A pocket lined with arginines and histidines poses an awkward problem: a binder has to displace water from charged and polar groups and offer something in return. Here the pocket belongs to a phosphohistidine phosphatase from Chitinophagaceae, possibly a single domain of it.

Target sequence: MKQLIIVRHAKTNIDAPTDFERTLTEKGHNEADEMAQKLLHENIKLDAIISSNAVRALSTAKHFLKAYQHNGMLLNQSIIEAPELYNADVSTFFEVVEGLDDSIQSIALFSHNNGISEFAYKCSNYRNDIVPLPTCGMVGIQVNTESWQQFGTATKQFLFFYAPQKN

Starting minibinder, 86 residues: QAFSFLAAKPFQEAFDKFIDYIKEKGGASEEELAELEDPGLTPEEKLILAREYVRSHKGQPGYKEAYNHLDILDELVEDEREEEEQ

The binder meets the target mainly through helix 5, with help from helix 4. All structures and binding outcomes here are computed predictions, and none is measured. Edits always refer to the binder, and each candidate is compared with its parent, the best design so far.

Q12A+D74S changes a helix 2 glutamine with no lasting target contact and a helix 5 aspartate that forms a salt bridge with target R8 and a hydrogen bond with N113. The pair is predicted to stabilize the complex and becomes the parent. S74 keeps only the hydrogen bond, and A12 stays out of contact. A charge at 74 seems dispensable, though neither edit can be credited alone.

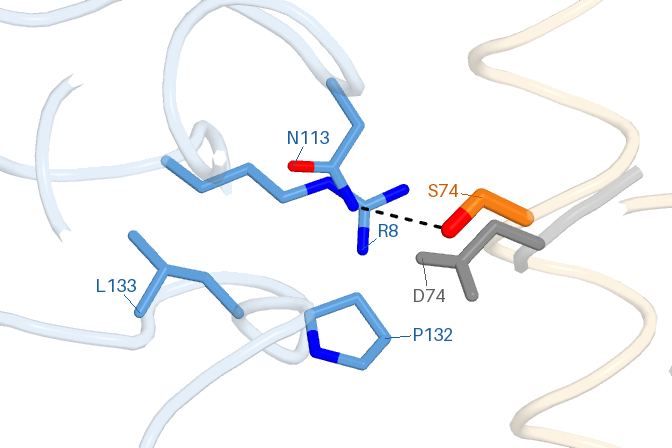
D74S with target R8, N113, P132 and L133, showing the old side chain in gray, the new in orange and the target in blue. The close-ups each come from a single predicted structure, whose polar contacts are dashed; some don't hold up in repeat predictions, and the text doesn't count them.

D71E+E75Y alters two helix 5 carboxylates. D71 pairs with target R8, R22 and R56, while E75 pairs with target K11 and R22 and hydrogen bonds to T12. The predicted loss is large, and the binder cannot be placed reliably. Extra length at 71, or a neutral ring at 75, could disrupt this charged network.

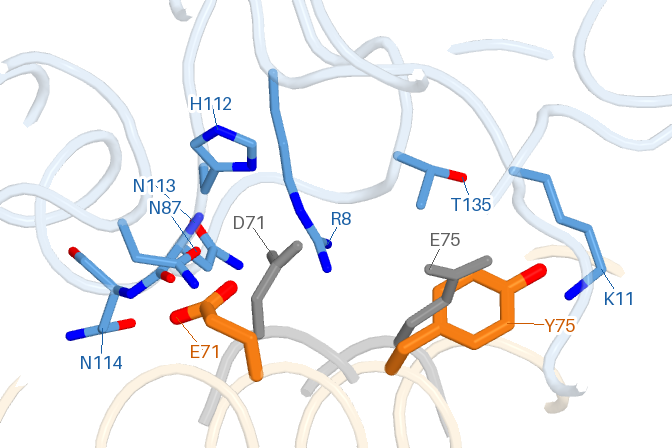
D71E+E75Y overlaid on the parent's pose, with target residues including R8, K11 and N113.

N68E replaces a helix 5 amide that rests against target Y86 and hydrogen bonds to N87. This candidate is predicted to bind better and is carried forward. E68 lies against target D19, an unlikely source of benefit given their like charges. The gain may instead come from nearby: binder L70 now meets target N114, and binder S74 hydrogen bonds to target R8.

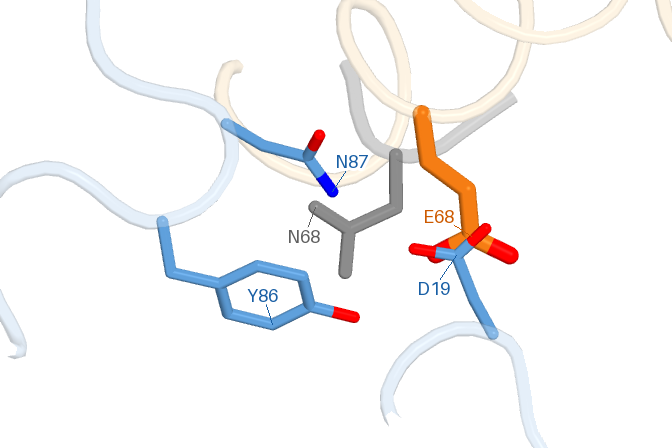
N68E beside target D19, Y86 and N87.

S74A+E78Y removes the serine hydroxyl that bonds to target R8 and N113, plus a helix 5 glutamate that pairs with target R8 and contacts P134 and the T135 backbone. The predicted effect is strongly negative, with no trustworthy binding geometry. Taking two polar partners from the same arginine is a plausible cause.

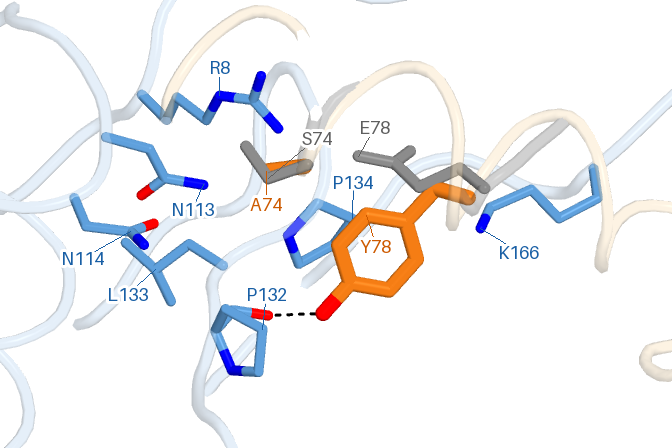
S74A+E78Y with target residues including R8, N113 and P134.

A50G trims a helix 4 residue that has no regular contact with the target. It is predicted to destabilize the complex greatly. G50 makes no contact either, but others shift, and binder S74 loses its bond to target R8. Glycine may loosen the helix and its support for the binding face.

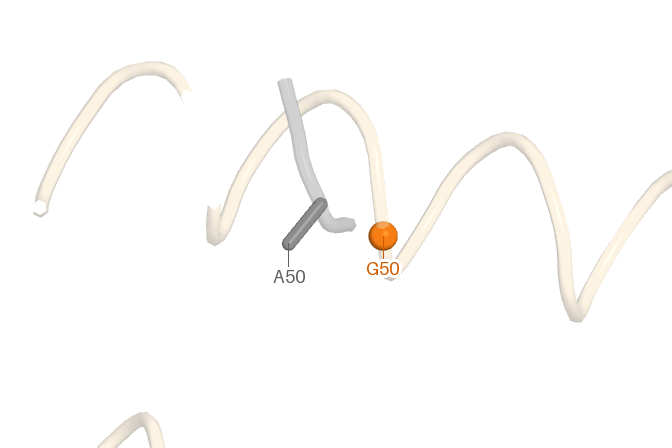
A50G, with no target residue near enough to draw.

K9R swaps a loop lysine that does not engage the target. Predicted binding is essentially unchanged, so the parent stays. The arginine keeps the charge and likewise finds no partner.

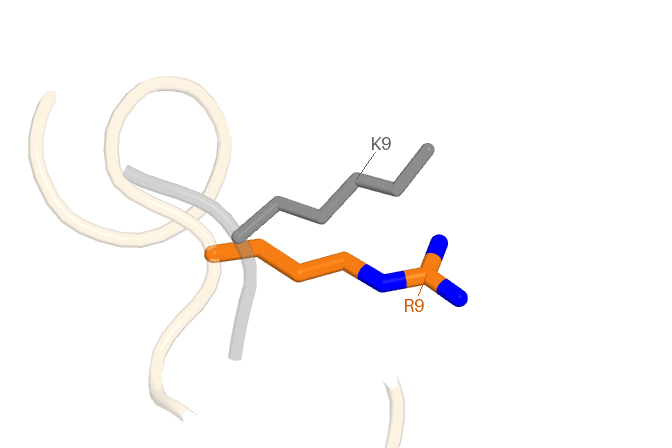
K9R, with no target residue in range.

R55S+E75L edits helix 4's R55, which no longer holds its starting salt bridge to target E118, and the glutamate that engages target K11, T12 and R22. The candidate is predicted to bind far worse, and its placement is uncertain. E75L is the likelier culprit, since a leucine side chain cannot make those polar bonds, but it is not tested alone.

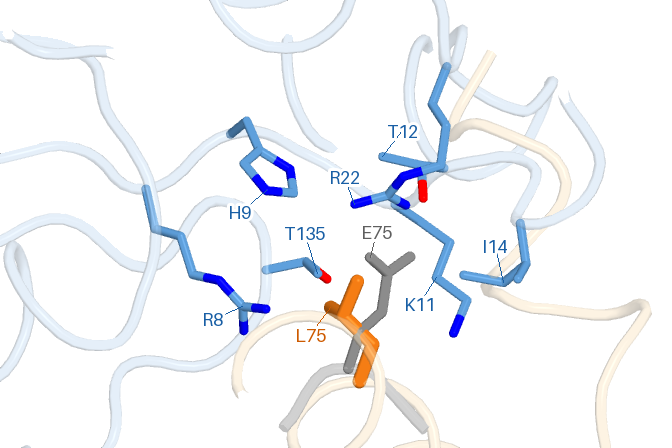
E75L overlaid on the parent's pose, with target residues including K11, T12 and R22.

Y67L replaces a helix 5 ring that lies across target N87, A88, D89 and G115 and hydrogen bonds to E118. The predicted effect is about neutral, and the parent keeps its tyrosine. Leucine touches only target D89, suggesting that neither the ring nor its hydroxyl is essential.

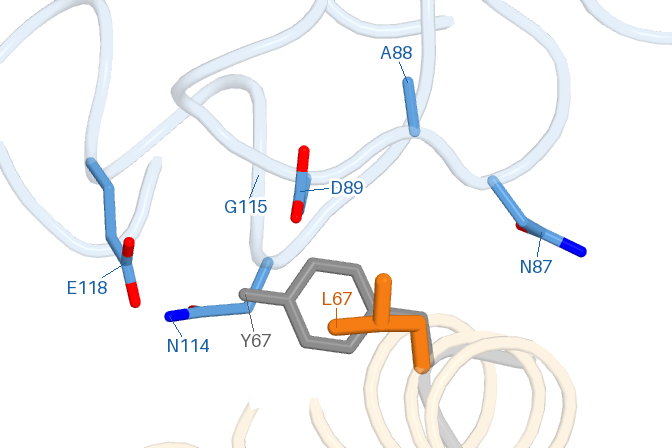
Y67L with target residues including N87, A88, D89 and E118.

R55S+E68H+D71L changes the unpaired arginine, the glutamate beside target D19 and the aspartate held by target R8, R22 and R56. A large predicted loss follows, leaving no dependable pose. Placing leucine among those arginines probably leaves their charge uncompensated, although the other edits may contribute.

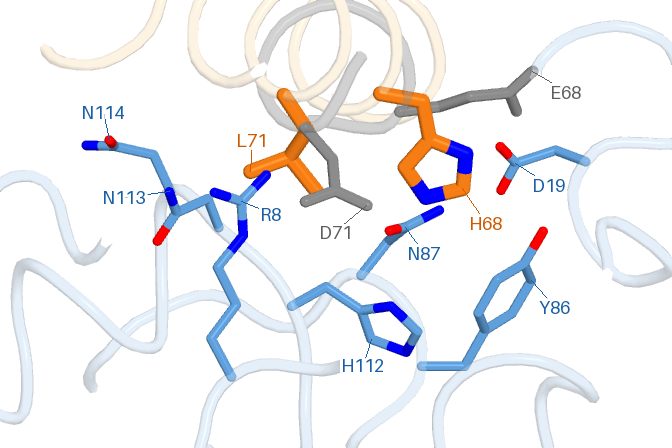
E68H+D71L overlaid on the parent's pose, with target residues including R8, D19 and H112.

A8Q+Y63S+D71E combines edits to a loop alanine that is out of contact, a helix 5 tyrosine against target D89, and the same pocket aspartate. It is predicted to destabilize the complex severely, and the new contacts cannot be assigned. Both candidates containing D71E fare badly, hinting that length matters as well as charge, though neither isolates it.

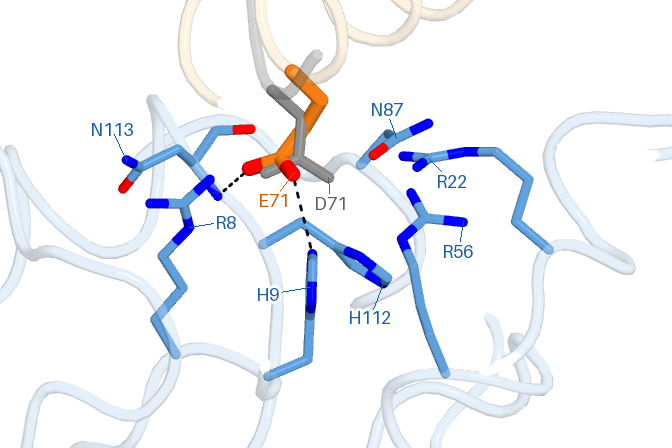
D71E with target residues including R8, H9, R22 and R56.

K58R+L76M changes a loop lysine that grazes target D89, V90 and E118, and a helix 5 leucine resting on target I14. This pair is predicted to bind much worse. R58 gains a salt bridge to target E118 and M76 still meets target I14, but binder E75 loses its bridge to target K11, and binder L70 leaves target N114. Such losses may outweigh the new bridge.

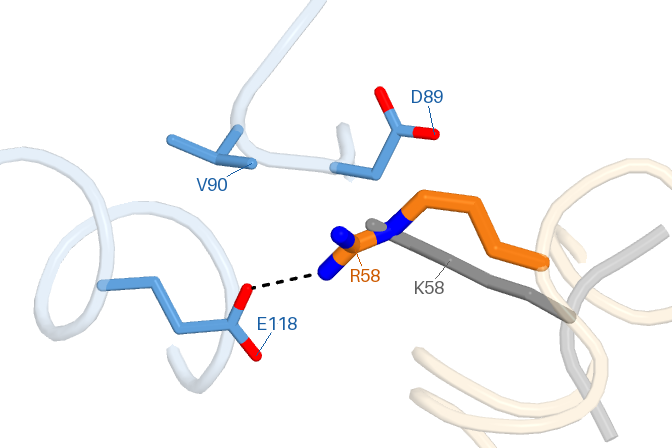
K58R beside target D89, V90 and E118.

Y67T returns to the tyrosine covering target N87, A88 and D89. The result is a predicted loss. Threonine only brushes target N87, and binder L70 loses contact with target N114. Since leucine is tolerated, the position may need hydrophobic bulk, or a residue better suited to a helix than beta-branched threonine.

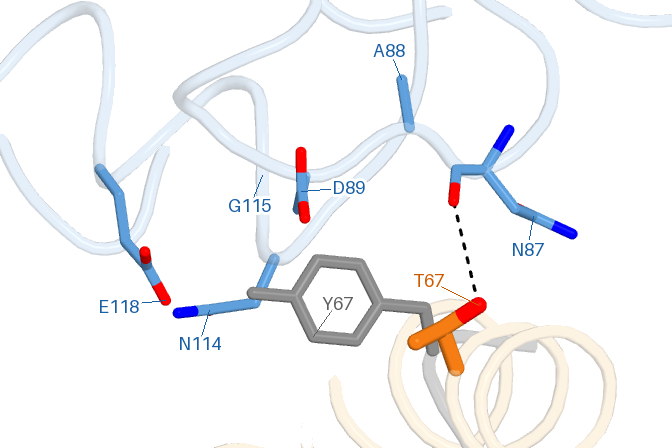
Y67T with target residues including N87, D89 and N114.

F5K+R51M+R55T involves helix 4's R51, which hydrogen bonds to target N114 and lies against it and P132. Neither F5, in helix 1, nor R55 has a steady target partner. The predicted effect is positive, and all three edits enter the parent. M51 preserves the packing without the hydrogen bond, T55 skims target E118, and K5 remains out of contact. A neutral side chain may suit the patch under 51, but the contributions cannot be separated.

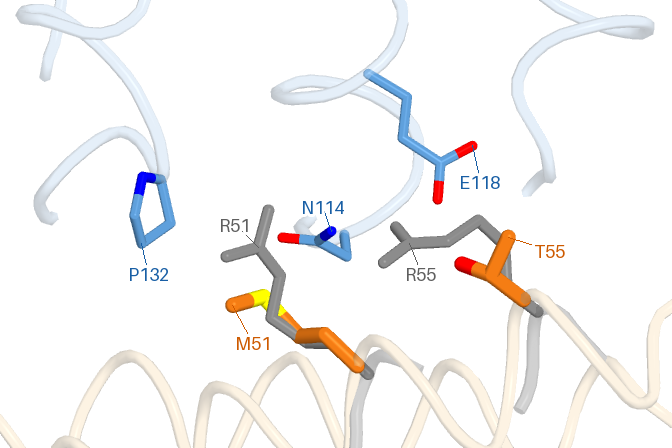
R51M+R55T beside target N114, E118 and P132.

S4L replaces a helix 1 serine with no persistent target contact. It is predicted to bind worse. Leucine makes no contact either, so the interface offers no explanation.

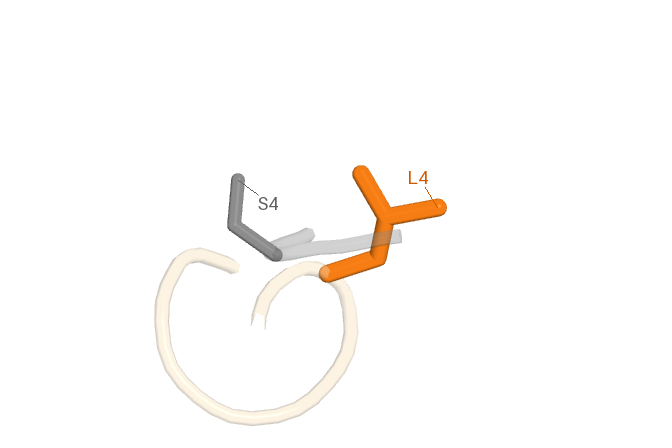
S4L, with no target residue close enough to show.

V54A shrinks a helix 4 residue that also lacks a target partner. The predicted effect is negative. Alanine gains no contact, and the cost may lie in the binder's own packing.

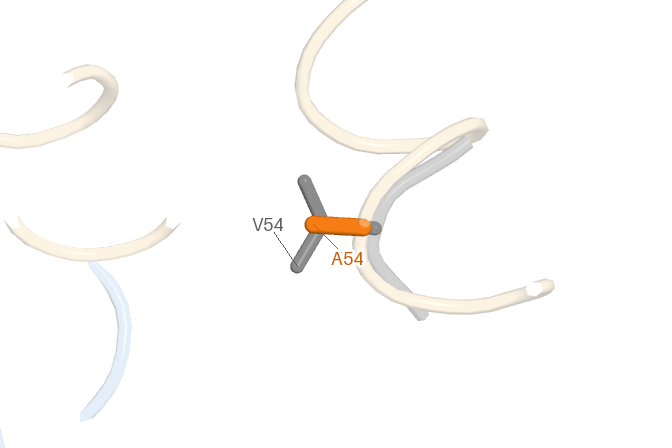
V54A, with no target residue within drawing distance.

The best design carries F5K+Q12A+R51M+R55T+N68E+D74S. It has a confidently modelled interface and is predicted to bind far better than the start.

Final sequence: QAFSKLAAKPFAEAFDKFIDYIKEKGGASEEELAELEDPGLTPEEKLILAMEYVTSHKGQPGYKEAYEHLDILSELVEDEREEEEQ

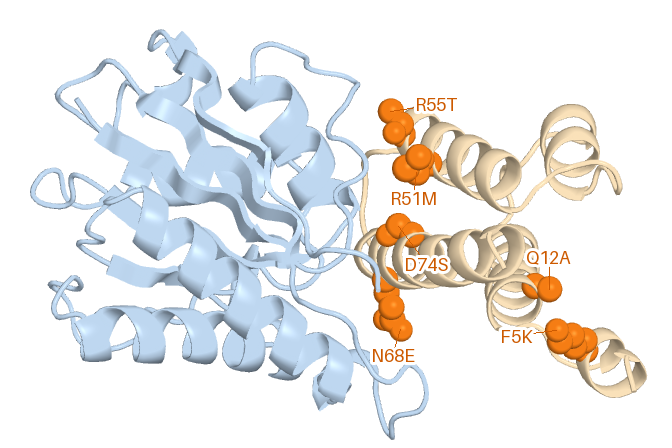
The final complex, with the target pale blue, the binder pale orange and side chains that differ from the start as orange spheres.

For this target, the predictions favor a helix carrying precisely placed carboxylates. Binder D71 sits among target R8, R22 and R56, binder E75 reaches target K11, T12 and R22, and binder E78 engages target R8 and T135. Every candidate that changes one of these shows a large predicted loss, though always alongside other edits. A small hydrogen bonding side chain suffices at 74, and binder D79 and E82, never edited, pair with target K11 and K27.

Around that core, the favored design has a bulky residue at 67 (tyrosine or leucine rather than threonine), glutamate at 68, methionine at 51 against target N114 and P132, and leucines at 70 and 76 against target N114 and I14. The predictions argue against lengthening D71, making the core carboxylates hydrophobic, or shrinking A50 and V54 in helix 4, even though neither holds a contact with the target.